The binder covered a largely hydrophobic patch of helices and adjoining loops on an anti-anti-sigma factor from Lentisphaerota. All structures were computed, and whether a change strengthened, weakened or preserved binding was likewise calculated rather than measured.

Target sequence: MLLNISITSTGNEIRVKVAEQINFSNAAAFDQELLSVYGDTSKNIILDFTELDYISSAGLRSLIMCSKELAVNNKKLRCVLKKSSKIKNIFYLAGLYSVLNIEEI

Starting binder, an 80-residue minibinder: MKLSKKERKEIKEELKPFAKDEAKEVAKAGEGKEEAISLLAFMHKRFKELAGEENNEEVAKFFKKLKEEFNKIIEEIKKQ

Backbone model:
């Protein structure tokens, strides 16, 4: 199942937008995209999950691992969710609010 | 910071479909069961902490049922 991902660069920001689902079949692709983007530390990176309806345990693991790697250098992933997001409580219970810089819109 | 009864109910209603979908993905992929179980265990611990000690039995009963349904779905799909 194909990852619905869009990466745009504007000025000093890279926006990574993921729509629909991060599931077991595409979680490896998501992990690879994260790694490729966070290798370039010259820009601010924003994870746009405002259209993400589901994230599997594998996807959550990728976020947690990436967050831990960035924390070594005192960096946090910026992440955008809708206040009405279906995955917000999952993020909260997975401990992501303490390791990501989450903005609800 | 203790979750209200309403907040606990909302979380349960979100976790039910999450766990069912995880079970379906694990069964379809044929891998990832241990990772999914570890995540559910972590969420159980987090929910217990946020719910407060007077709600420990409520949370434990919920996660027991959630894990039972998770395993049941995997076994049902593997029989097909």
């Amino acid at each position: 199942m194909l990852l619905n991902i869009s990466i745009t660069s504007t000025g000093n920001e890279i926006r990574v937008k993921v729509a629909e689902q991060i599931n077991f079949s595409n979680a490896a692709a998501f992990d690879q995209e994260l790694l490729s983007v966070y290798g370039d530390t010259s820009k601010n990176i924003i994870l746009d999950f405002t259209e993400l309806d589901y994230i599997s345990s594998a996807g959550l693991r990728s976020l947690i691992m990436c967050s831990k790697e960035l924390a070594v250098n005192n960096k946090k992933l910026r992440c955008v969710l809708k206040k009405s997001s279906k995955i917000k409580n999952i993020f909260y219970l997975a401990g992501l609010y303490s390791v990501l810089n989450i903005e609800e819109i | 910071m203790k979750l209200s009864k309403k907040e606990r109910k909302e979380i349960k209603e979100e976790l039910k479909p999450f766990a069912k979908d995880e079970a379906k993905e694990v069964a379809k992929a044929g891998e990832g069961k241990e990772e999914a179980i570890s995540l559910l265990a972590f969420m159980h611990k987090r929910f217990k902490e946020l719910a407060g000690e007077e709600n420990n039995e409520e949370v434990a009963k919920f996660f027991k049922k959630l894990k039972e349904e998770f395993n049941k779905i995997i076994e049902e799909i593997k029989k097909q």

The binder's first helix lay against target F24, Y54, S57, L60, N89, I90 and L93, and its second against Y92, L93 and A94. Each mutant was made from, and compared with, the best design so far, called the working design.

## Mutant 1: E14G, E35R

Binder E14 hydrogen-bonded to target N89, while E35 had no steady contact. The pair was predicted to weaken affinity greatly and was discarded. No reliable complex emerged. Glycine may have loosened the first helix besides removing the bond, although E35R could have contributed.

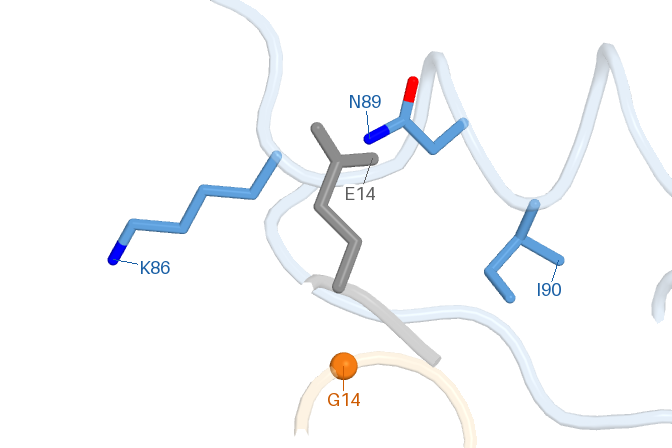
E14G near target K86, N89 and I90, with the old side chain gray, the new residue orange and target residues blue. Dashes in these pictures mark polar contacts in a single prediction; the discussion ignores those that don't recur across predictions.

## Mutant 2: F18L, E25M, V26K

Binder F18 rested on target L60 and I90, E25 rested on target F24, and V26 made no lasting contact. Modelled binding came out much weaker than for the working design. The binder could not be placed with confidence, perhaps partly because leucine covered the hydrophobic patch less fully than phenylalanine.

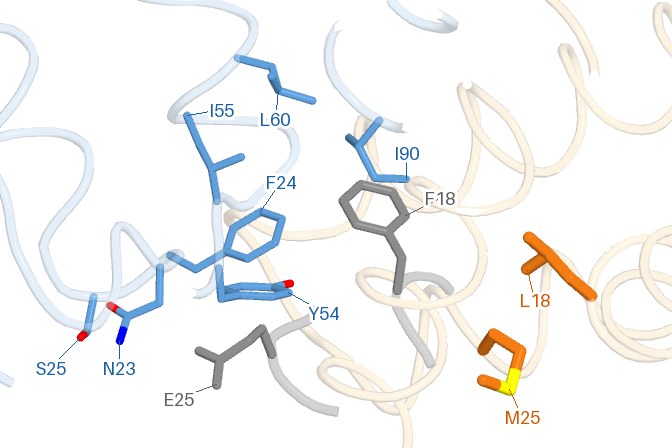
F18L and E25M, overlaid on the earlier pose, near target F24, Y54, L60 and I90.

## Mutant 3: F47P

Binder F47 only grazed target L93. The predicted outcome for target engagement was a large loss. No dependable pose remained, probably because proline disrupted the second helix, which carried several other contacts.

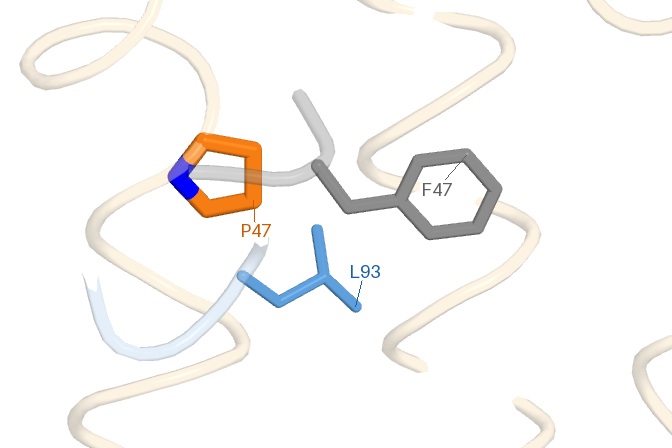
F47P, overlaid on the earlier pose, near target L93.

## Mutant 4: F18D, E31K, F42H

Binder F18 contacted target L60 and I90, F42 contacted A94, and the loop residue E31 had no regular partner. The set was computed to be strongly affinity-reducing. Its position on the target became uncertain. Burying aspartate against hydrocarbon is costly and was a plausible cause, though not an isolated one.

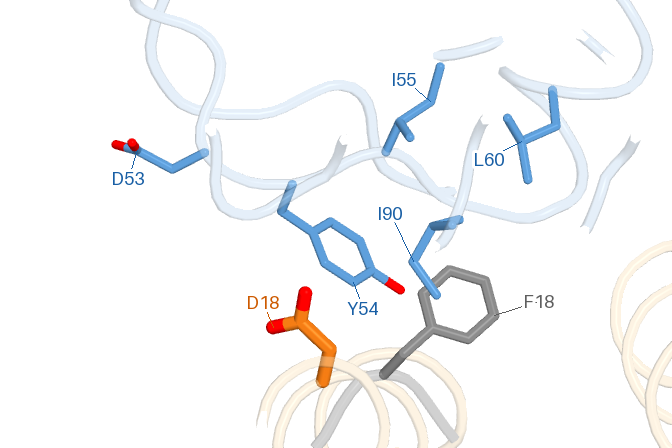
F18D, overlaid on the earlier pose, near target Y54, L60 and I90.

## Mutant 5: I11H

Binder I11 lay against target N89. The predicted result was a gain in binding, and this mutant became the working design. H11 touched target N89, Y92 and L93, suggesting that a flat, polar ring suited this mixed surface. Binder F18 also reached target Y54, F47 settled onto L93, and E25 hydrogen-bonded to the backbone of target F24.

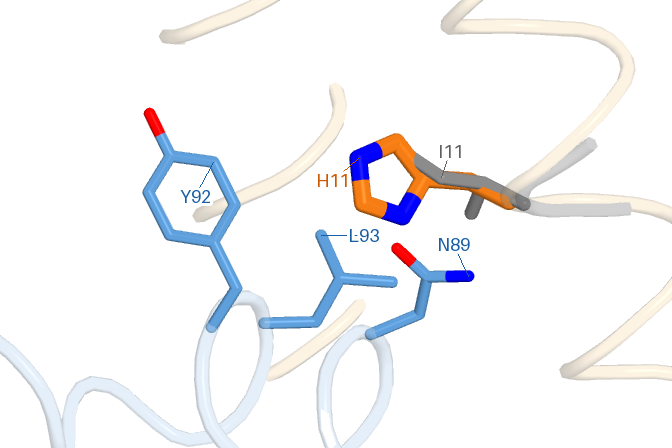
I11H near target N89, Y92 and L93.

## Mutant 6: K48I, A51V

Neither binder K48 nor A51 touched the target consistently. With these changes the design was modelled as a weaker binder, and they were dropped. The new residues also stayed clear of the target. Binder E25 lost its bond to target F24, but the contacts did not explain how.

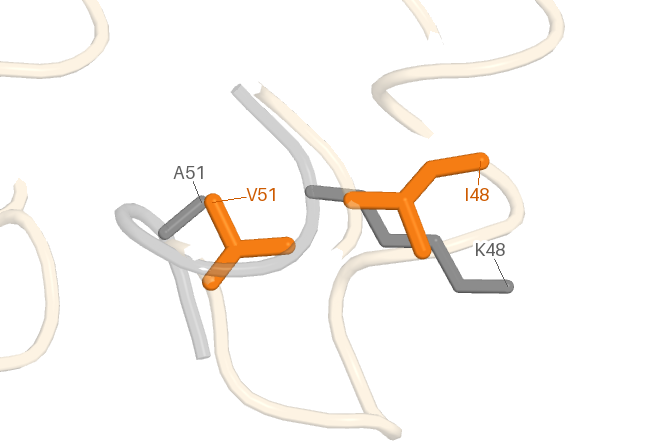
K48I and A51V, with no target residue close enough to draw.

## Mutant 7: E35D, R46W

In the working design, binder E35 touched target S57 and R61, while R46 hydrogen-bonded to the backbone of Y92 and leaned on L93. The changes sharply lowered predicted affinity. D35 formed a salt bridge with target R61, but W46 touched only G95, and binder H11, F18 and E25 each lost a contact. Tryptophan probably could not reproduce arginine's flexible reach to the target backbone.

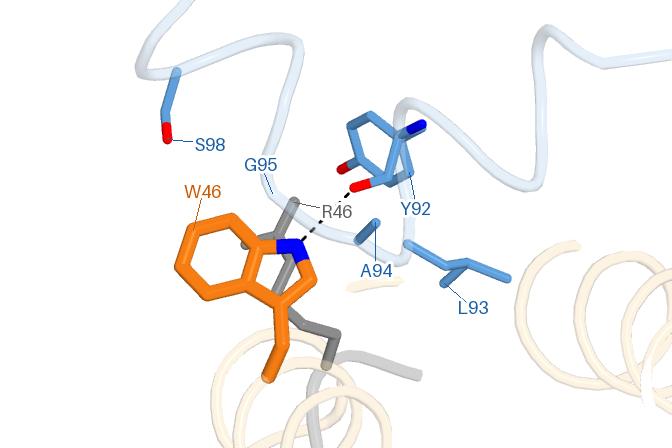
R46W near target Y92, L93, A94 and G95.

## Mutant 8: E22A, E25M

Binder E22 hydrogen-bonded to target Y54 and S57 and touched S56, while E25 bonded to and rested on target F24. Computed binding came out far weaker. The binder shifted, leaving A22 without a partner and M25 against target Y54. Removing both polar anchors at once may have let the first helix slip.

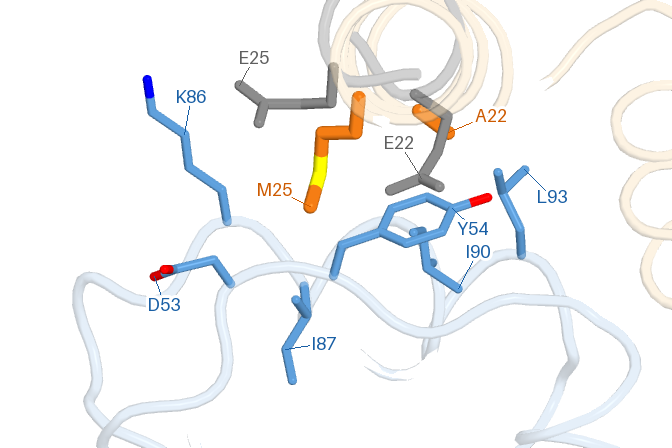
E22A and E25M, with the old binder overlaid on the new pose, near target Y54, K86, I87 and I90.

## Mutant 9: E25L, F47N

Binder E25 held target F24 through packing and a backbone hydrogen bond, and F47 rested on L93. The modelled effect on engagement was a heavy loss. No credible complex was obtained. Leucine could not make the bond and asparagine offered little hydrophobic surface, so either change could have been responsible.

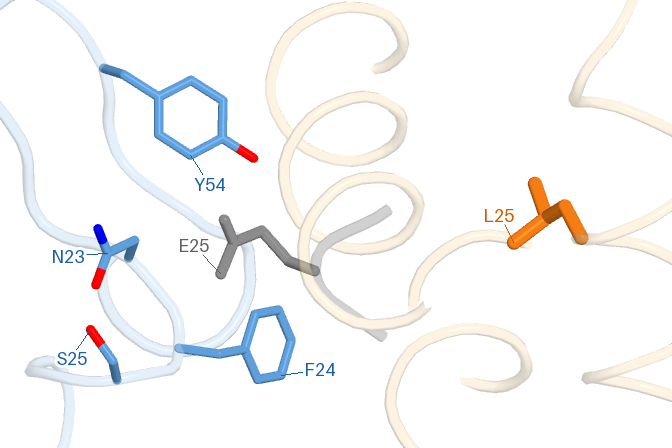
E25L, overlaid on the earlier pose, near target N23, F24, S25 and Y54.

## Mutant 10: E14Y, E22M

Binder E14 now only rested on target N89, while E22 bonded to Y54 and S57. The pair was predicted to be affinity-enhancing and was carried forward. In a shifted pose, Y14 lay against target Y54, K86, I87 and I90 and hydrogen-bonded to the backbone of I55, while M22 touched S57. The backbones of binder P17 and F18 also bonded to target Y54. Tyrosine's nonpolar ring and polar tip seemed well matched to this pocket, although its effect was not separated from that of E22M.

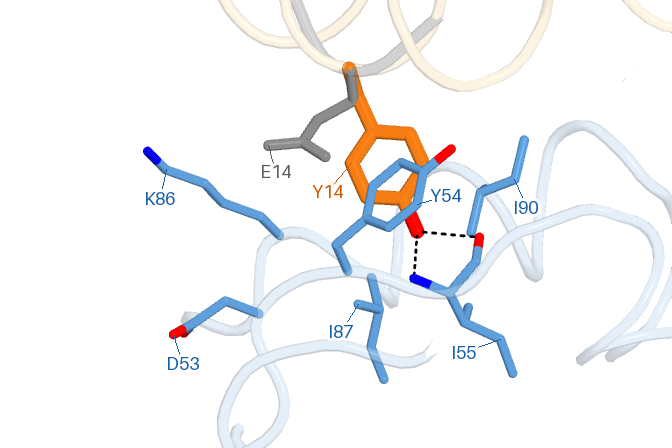
E14Y, with the old binder overlaid on the new pose, near target Y54, I55, K86, I87 and I90.

## Mutant 11: H11N, Y14G

Binder H11 bonded to target N89 and touched L93, and Y14 occupied the pocket bounded by Y54, I87 and I90. The calculation gave a large loss of binding relative to the working design. The binder moved, N11 kept only target L93, and G14 scarcely reached I90. The backbone bonds to target Y54 vanished, suggesting that the two rings had helped hold the helix in place.

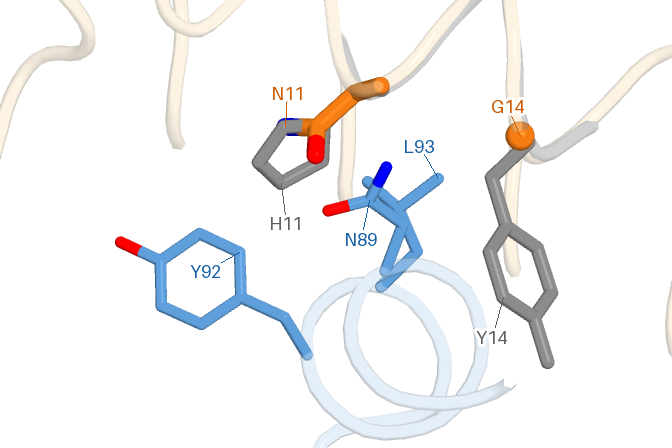
Y14G and H11N, with the old binder overlaid on the new pose, near target N89, Y92 and L93.

## Mutant 12: V26T, A51V, F70V

Binder V26, A51 and F70, in the first helix, a loop and the third helix respectively, had no steady target contacts. The mutant ended up a stronger binder in the model and became the working design. None of the new residues engaged the target. Binder E31 gained a salt bridge with target R61, while E25, L39 and R46 each lost a contact. The benefit was presumably indirect, and could not be assigned to A51V, which had also appeared in mutant 6.

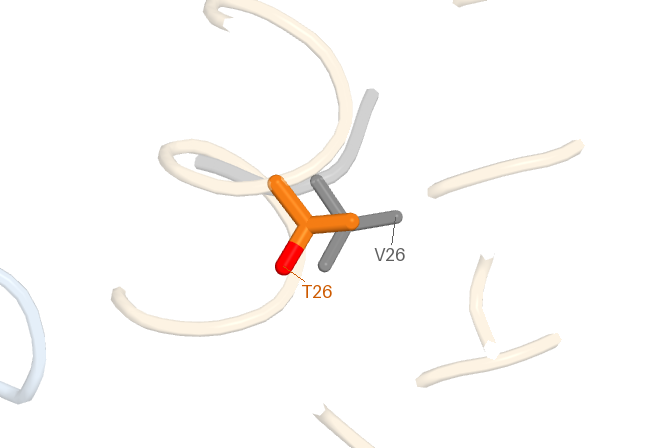
V26T, with no target residue close enough to draw.

## Mutant 13: Y14F, F18M, F42L

Binder Y14 bonded to the backbone of target I55, F18 covered S56, S57, L60 and I90, and F42 spanned L93, A94 and G95. The changes were predicted to weaken affinity severely. F14 stayed in the pocket without the bond, M18 touched only target Y54 and I90, and L42 only A94. The salt bridge to target R61 also broke. Hydrophobicity alone apparently could not replace the hydroxyl and the two broad rings.

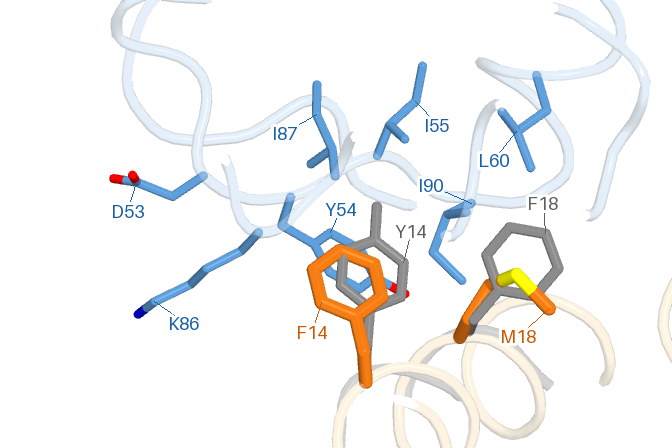
Y14F and F18M near target Y54, I55, L60, I87 and I90.

## Mutant 14: D21N, R46P

Binder D21 bonded to target Y54 and touched F24 and S56, while R46 bonded to the backbone of Y92 and lay along Y92 and L93. Predicted binding came out much weaker. No pose could be trusted. Proline, which removes the bond and distorts helices, was a likelier cause than the conservative D21N.

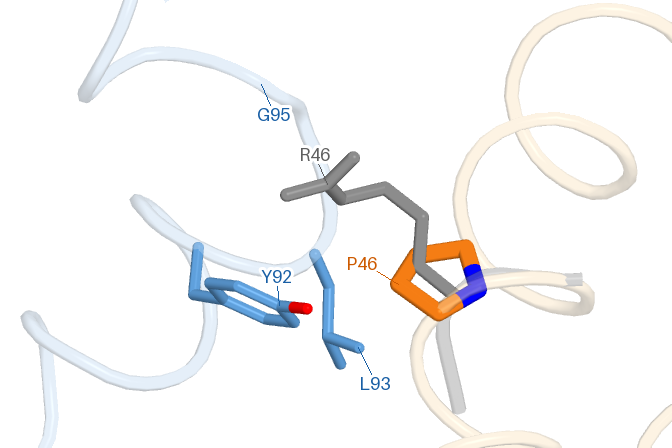
R46P, overlaid on the earlier pose, near target Y92, L93 and G95.

## Mutant 15: K24Y, F42W

Binder K24 touched target F24, and F42 covered L93, A94 and G95. The computed outcome was a loss of binding. Y24 kept the same partner, while W42 exchanged its packing for a hydrogen bond to the backbone of target L93. The larger ring may have fitted this surface less snugly.

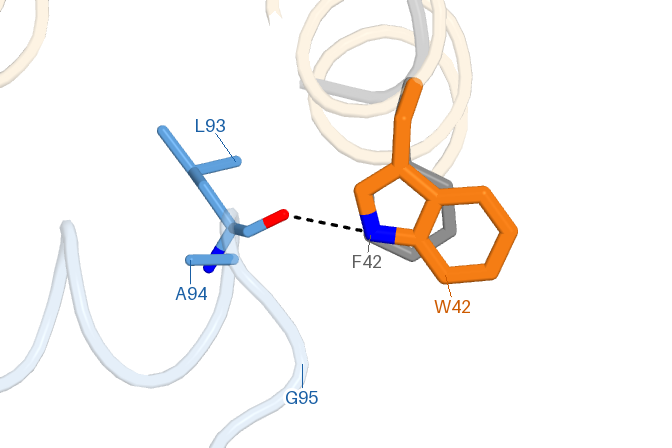
F42W near target L93, A94 and G95.

## Mutant 16: L15D, E25H

Binder L15 rested on target L93, while E25 touched F24 and hydrogen-bonded to S56 and the backbone of A58. The pair was modelled as strongly affinity-reducing. No convincing placement survived. A charge against target L93 and the removal of glutamate's bonds were both plausible causes.

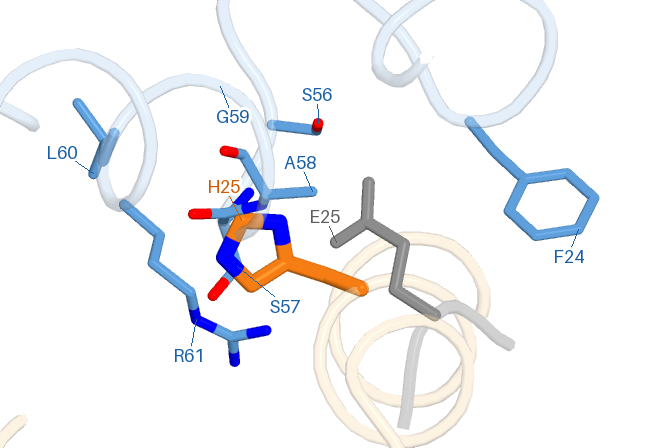
E25H, overlaid on the earlier pose, near target F24, S56, S57 and A58.

## Mutant 17: E31N, L50Y

Binder E31 formed the salt bridge with target R61, and L50 lay against Y92. The predicted result was weaker binding than for the working design. N31 had no lasting partner, and Y50 touched only the same target Y92. The lost charge pair probably went uncompensated.

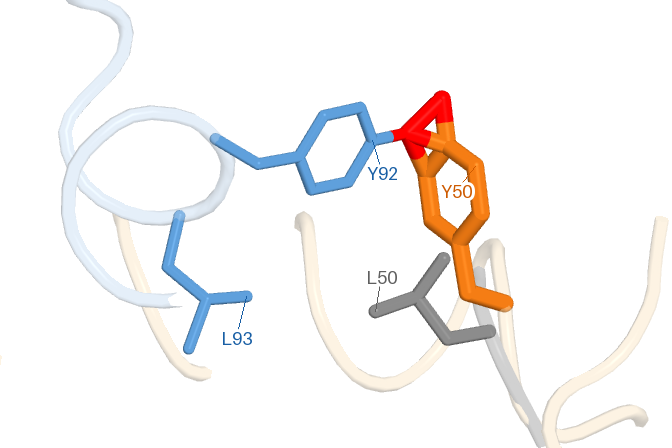
L50Y near target Y92 and L93.

## The final design

Mutant 12 was the best overall, with a confidently modelled interface and far stronger predicted binding than the start. It carried I11H, E14Y, E22M, V26T, A51V and F70V.

Final binder: MKLSKKERKEHKEYLKPFAKDMAKETAKAGEGKEEAISLLAFMHKRFKELVGEENNEEVAKFFKKLKEEVNKIIEEIKKQ

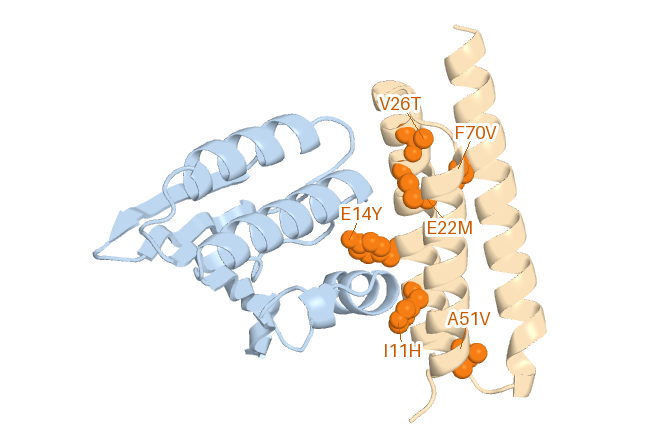
The final complex, with the target pale blue, the binder pale orange and side chains that differ from the start as orange spheres.

The predictions favored aromatic rings on the first helix: binder H11 against target N89 and L93, Y14 among Y54, I87 and I90 with a bond to the I55 backbone, and F18 over L60 and I90. They favored hydrophobic cover of target L93 by binder L15, F42, M43 and F47, with R46 reaching the Y92 backbone. At the polar margin, they favored acids: binder D21 at target Y54, E25 at S56 and A58, and E31 opposite R61.

They disfavored glycine at binder position 14, proline in the second helix, aspartate at 15 or 18, tryptophan at 46, and the replacements tried for E25 or F42. Most of these were tested alongside other changes, so the individual preferences remained inferences.